Redesigning a minibinder against a GIY-YIG domain-containing protein

The target is a GIY-YIG domain-containing protein: MFIVYAIYNQKHGKMYIGQTSNLEERLRLHQEHVFQGYTSQFDGEWILIYSERALTRRSAIEREKQLKSYRGREFVKTHIPR

The starting minibinder is: SRKEAFARIIREAAERLFRRASPELGEEEAFEKVSDLATEIALESGVDVSVAVEDGELGIEIEPLEAEDLEELSEEEIREIARRVRSQ

Predicted starting complex, target first:
Amino acid sequence: MFIVYAIYNQKHGKMYIGQTSNLEERLRLHQEHVFQGYTSQFDGEWILIYSERALTRRSAIEREKQLKSYRGREFVKTHIPR
Amino acid sequence: SRKEAFARIIREAAERLFRRASPELGEEEAFEKVSDLATEIALESGVDVSVAVEDGELGIEIEPLEAEDLEELSEEEIREIARRVRSQ
Repeated sequence: MFIVYAIYNQKHGKMYIGQTSNLEERLRLHQEHVFQGYTSQFDGEWILIYSERALTRRSAIEREKQLKSYRGREFVKTHIPR
Repeated sequence: SRKEAFARIIREAAERLFRRASPELGEEEAFEKVSDLATEIALESGVDVSVAVEDGELGIEIEPLEAEDLEELSEEEIREIARRVRSQ
């Protein structure tokens, strides 16, 4: 089982969308800047603003791509806390 | 290492695609093309590749190469991905 998720950095107003088979571990890796990529460029807390389940890795990857589209990002932004 | 070389190859290909596409298509369309590439690589390789863009800067996350040592890419998988990326 997989999770498609979005995290938000309130300090910088940045959003990141991904997928994983282990959400808790993946969020820790983002927050601790283990990845040398996009999320490590911004200090501050990365908070989970959206998640949904996907039965297969393929459907999770396809949904992730859909959420990264313009309309998908608009949908995800509605979950950003004030 | 082989994992690091793979990550570098994918990052460079994605950055090249974004840089070539964004003047002609705009940042949003260029990002969609890079997202398509990342999706294709992830489906074919088993390596999670995620992309983000902000103010013309392309960010790439490559998982699980470092964080999930439970799965190592085979030499054959790395060669296949490299062939695909270079053809971009």

All structures and binding effects described here are computed rather than measured.

The first candidate is I60→M + E66→G. Binder I60, on strand 2, brushes target Q36, G37 and Y38, while loop residue E66 has no lasting contact. In predicted binding, the pair is neither a gain nor a loss, so the starting design stays. M60 still only grazes the target, which may explain the indifference.

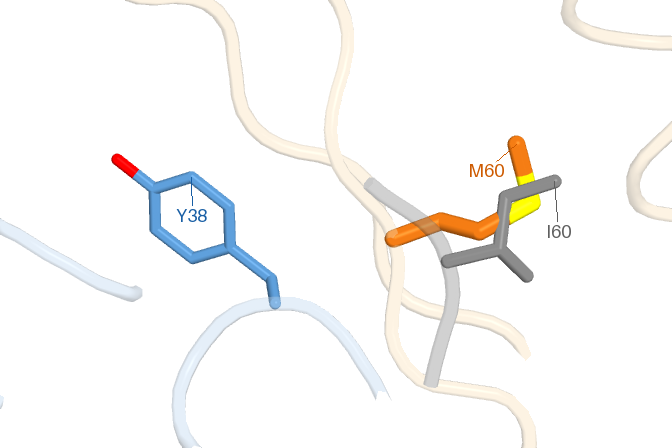
I60→M beside target Y38, with the old side chain gray, the new one orange and the target blue. These views use one predicted model apiece and draw its polar contacts as dashes; the text counts only contacts that most of the models share.

Consider F31→L + A42→I in helix 2, where F31 rests on target K68 and the A42 backbone hydrogen-bonds to target R57. This candidate is expected to worsen binding and is dropped. It has no reliable docked position, so contacts cannot tell us why.

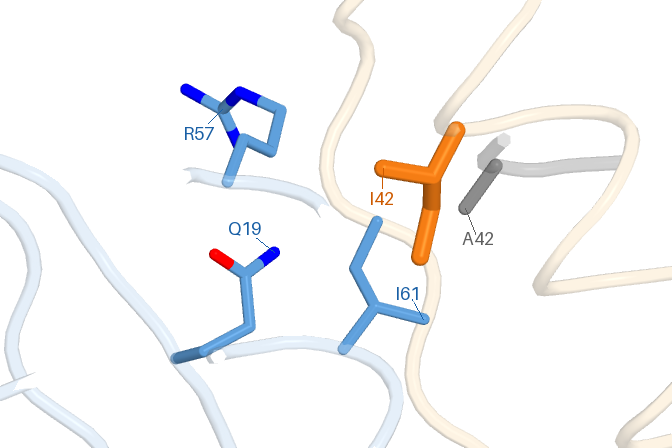
A42→I with target Q19, R57 and I61.

In T39→A + E63→A, the threonine lies against target I61 and K65, and the glutamate touches target F35 and salt-bridges to target R26. The binding outlook is likely positive, and both replacements are kept. A39 now only skims its neighbors, while A63 retains the contact with target F35. The lost salt bridge seems dispensable, but the contacts do not explain the gain.

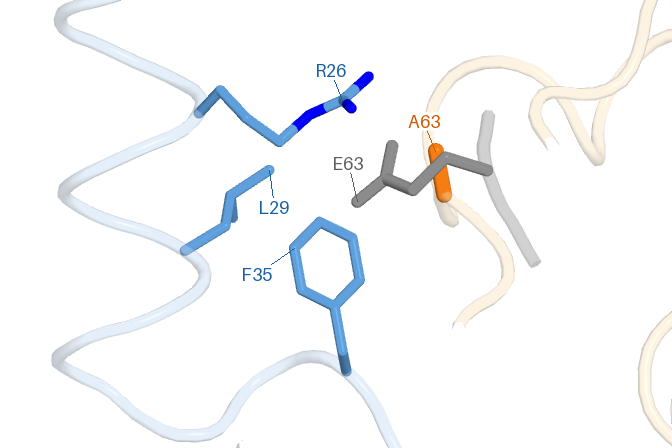
E63→A with target R26, L29 and F35.

D36→N neutralizes a helix 2 aspartate that salt-bridges to target K65. Predicted binding is level with the best design so far, so D36 stays. The asparagine still leans on the lysine, suggesting that the charge matters little here.

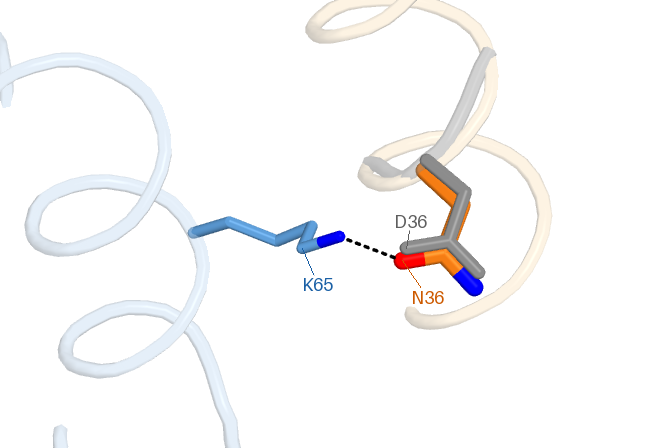
D36→N beside target K65.

Take E28→I + E54→F. Binder E28, in helix 2, touches target Y70 and pairs with target R73; E54, on strand 1, lies against target K14. The candidate is predicted to bind far worse and is discarded. No dependable complex emerges, though removing two acids beside basic residues plausibly costs electrostatic attraction.

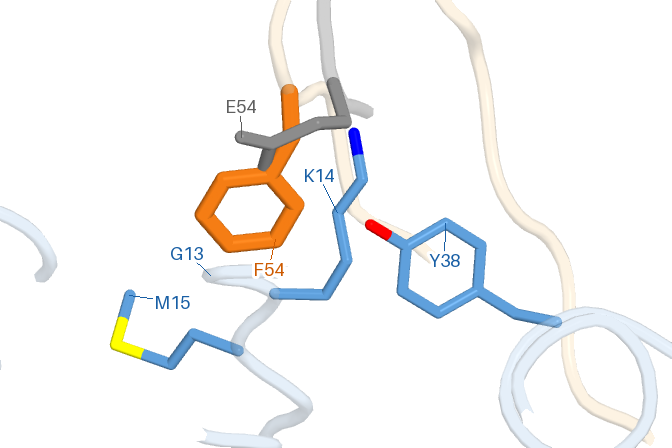
E54→F with target K14, M15 and Y38.

S35→A + A52→E changes a helix 2 serine that grazes target K65 and K68, and a strand 1 alanine that sits on target Y38. The computed outlook is positive, and both are carried forward. E52 lies against target Y16 and Y38, hydrogen-bonds to the target I17 backbone, and salt-bridges to target K68 and R73. That network is a plausible source of the gain, although neither replacement is tested alone.

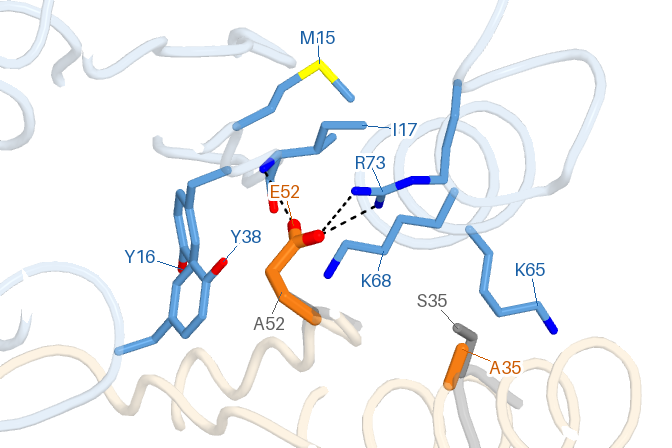
S35→A + A52→E with target Y16, I17, Y38, K65, K68 and R73.

Next is A42→S + V53→Q. The A42 backbone bonds to target R57, and V53, on strand 1, just reaches target R73. In modelled binding, this improves on the best design so far and replaces it. S42 keeps the backbone bond and Q53 remains marginal, so the contacts offer no clear reason.

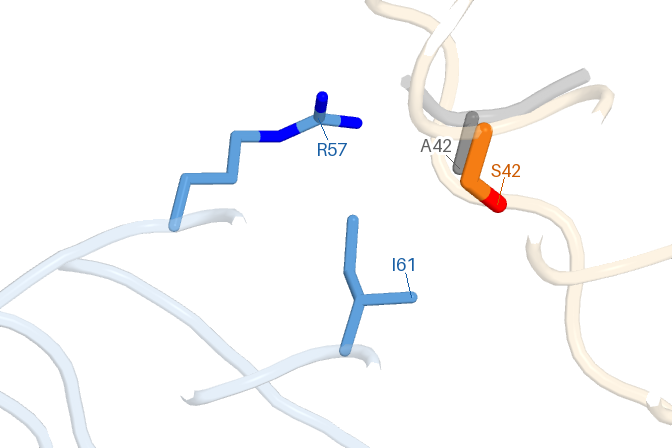
A42→S with target R57 and I61.

Consider P64→A, at a loop position with no persistent target contact. It is expected to improve binding and is kept. A64 brushes target F35, and binder K3 gains a hydrogen bond to that residue's backbone. Removing proline's rigid ring may let this part of the binder settle more comfortably.

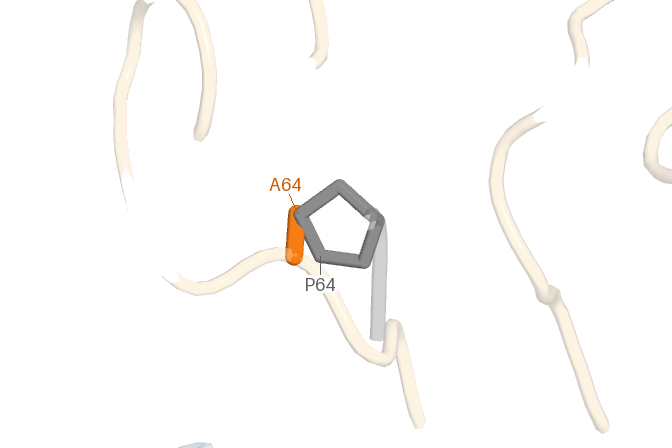
P64→A, with no target residue close enough to draw.

E61→D shortens a strand 2 glutamate that nestles among target Y16, H30, F35, G37 and T39, hydrogen-bonding to target H30, T39 and the Y38–T39 backbone. The predicted outlook is negative, so E61 stays. D61 bonds to target Y16 instead, and the backbone bond between binder I60 and target Y38 disappears. The charge is unchanged, so the missing methylene probably leaves the carboxylate short of its partners.

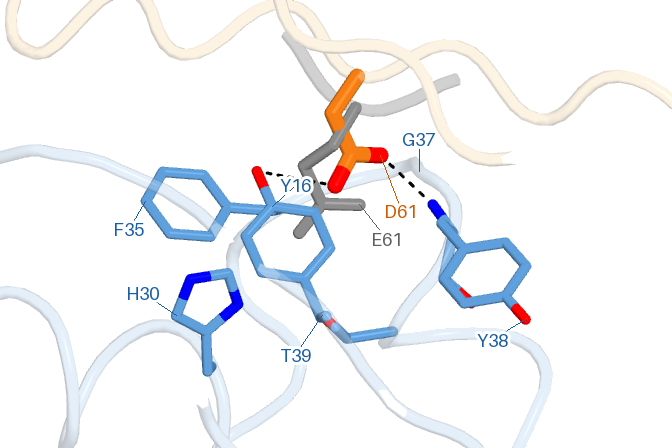
E61→D with target Y16, H30, Y38 and T39.

E52→F + E61→I replaces that same glutamate along with the one bonded to target I17 and K68. In predicted binding, it is a large step backward and is set aside. Both new side chains still touch target Y16 and Y38, but the glutamates' hydrogen bonds and salt bridge are gone. These sites apparently need polar partners despite their aromatic surroundings.

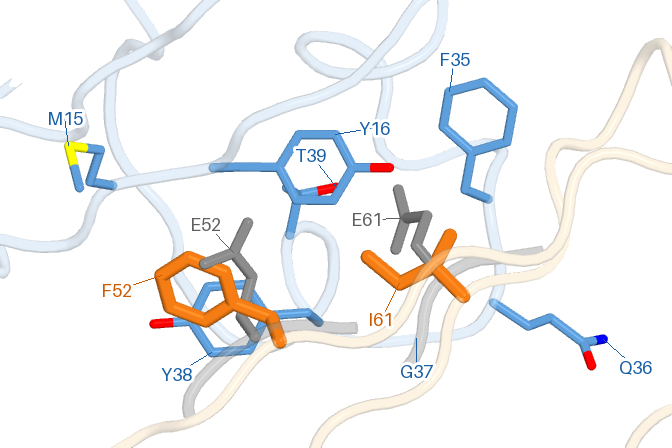
E52→F + E61→I with target M15, Y16, F35, Y38 and T39.

Now take I10→V + D36→N. I10, in helix 1, has no regular target contact, while D36 still pairs with target K65. Together the replacements are predicted to improve binding, and both are adopted. V10 makes no lasting contact either, and N36 trades the salt bridge for a hydrogen bond. Since D36→N alone was neutral earlier, the gain may reflect V10, the combination or the intervening changes.

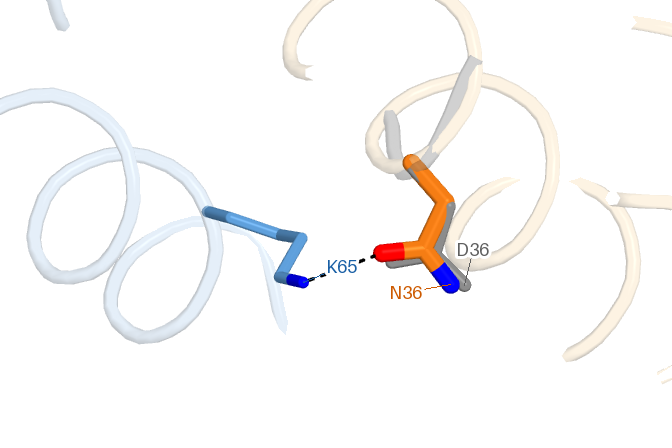
D36→N beside target K65.

E52→W + E61→L again replaces the glutamates that engage target I17 and K68 on one side and target H30, Y38 and T39 on the other. The computed outlook is strongly negative, and the glutamates stay. W52 makes broad contact and bonds to the target M15 backbone, but cannot form a salt bridge; L61 merely rests on target Y16 and F35. Added bulk seems a poor substitute for the polar network.

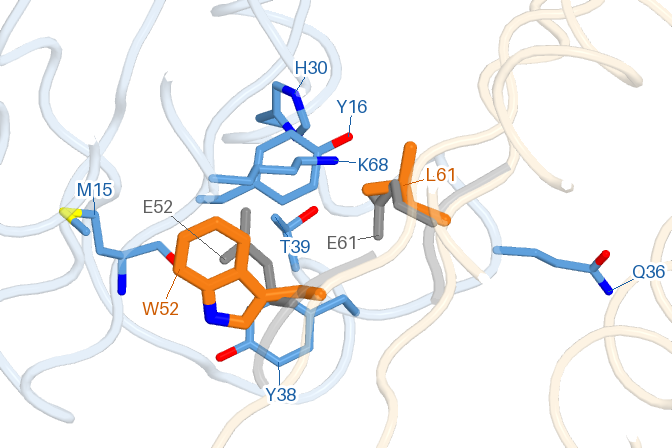
E52→W + E61→L with target M15, Y16, H30, Y38, T39 and K68.

A35→W + V51→D changes two neighbors of target K68: A35 lies against it, and V51 bonds to it through the strand 1 backbone. Predicted binding falls far below the best design so far, which stands. With no trustworthy bound arrangement, the cause is uncertain. Tryptophan may crowd the interface, or aspartate, a poor strand former, may unsettle the backbone.

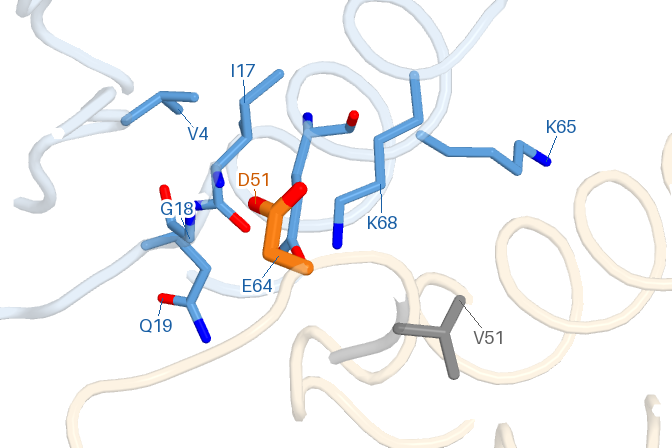
V51→D laid onto the earlier design's pose, with target I17, Q19, E64 and K68.

Consider A35→G + E52→D, which trims the alanine against target K68 and the glutamate linking target I17 and K68. It is expected to weaken binding greatly and is dropped. G35 only grazes target K65, and D52 gives up the glutamate's contacts for a salt bridge to target R73. Shorter reach and a helix loosened by glycine could both contribute.

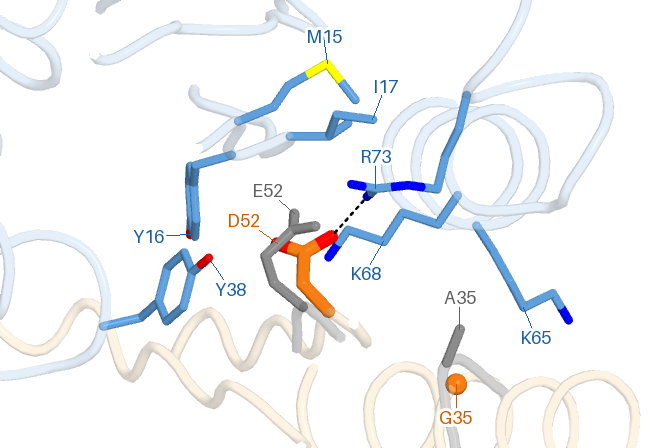
A35→G + E52→D with target I17, Y38, K65, K68 and R73.

I62→R puts a charge at a strand 2 position that scarcely meets target F35. The predicted outlook is strongly negative, so I62 stays. R62 is just as peripheral, but binder K3 and I60 lose their bonds to the target backbone. The isoleucine may support the fold that positions them.

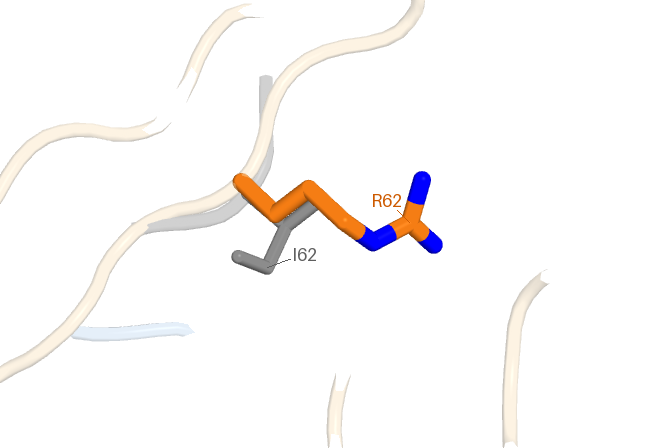
I62→R, with no target residue close enough to draw.

In K3→R + D48→N, the helix 1 lysine bonds to the target F35 backbone, and the loop aspartate bonds to target Q19 and salt-bridges to target R26 and R57. In modelled binding, this is a large step backward, and neither is kept. R3 has no stable contact, while N48 hydrogen-bonds to target Q19 and R57 without either salt bridge. Losing an acid between two arginines is probably costly, though the two replacements cannot be separated.

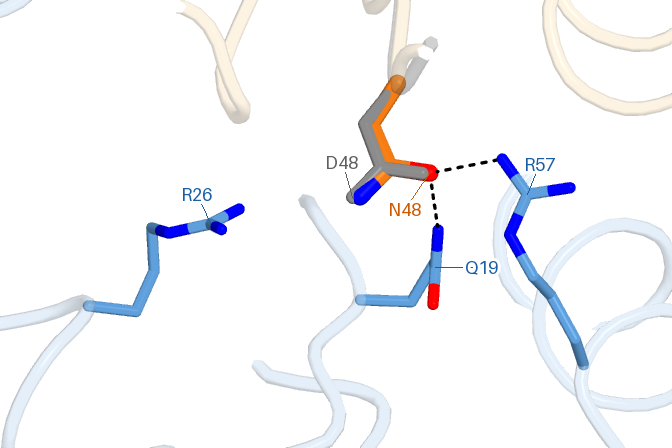
D48→N with target Q19, R26 and R57.

The best design overall carries I10→V + S35→A + D36→N + T39→A + A42→S + A52→E + V53→Q + E63→A + P64→A. It is predicted to bind far better than the start, with a confidently modelled interface.

Its sequence is: SRKEAFARIVREAAERLFRRASPELGEEEAFEKVANLAAEISLESGVDVSVEQEDGELGIEIAALEAEDLEELSEEEIREIARRVRSQ

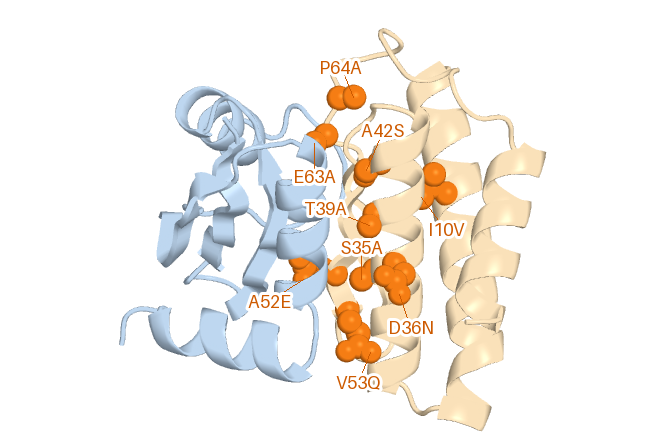
The final complex, with the target pale blue, the binder pale orange and side chains that differ from the start as orange spheres.

For this target, the predictions favor well-placed acids on the binder: glutamate at 61 to reach target H30, Y38 and T39, glutamate at 52 for target I17 and K68, and aspartate at 48 between target R26 and R57. Of these, only position 61 is tested alone. Around them, binder S50, V51 and I60 supply hydrogen bonds, and L43 offers a nonpolar side chain to target R58 and I61. The favored design has small residues at 35, 39, 42, 63 and 64, and needs no charge at 36.

The predictions argue against shortening either central glutamate or making the pair hydrophobic, and against arginine at 62. On the weaker evidence of paired replacements, they also discourage removing the acids at 28, 48 and 54, adding bulk at 35 or 42, and placing glycine at 35 or aspartate at 51.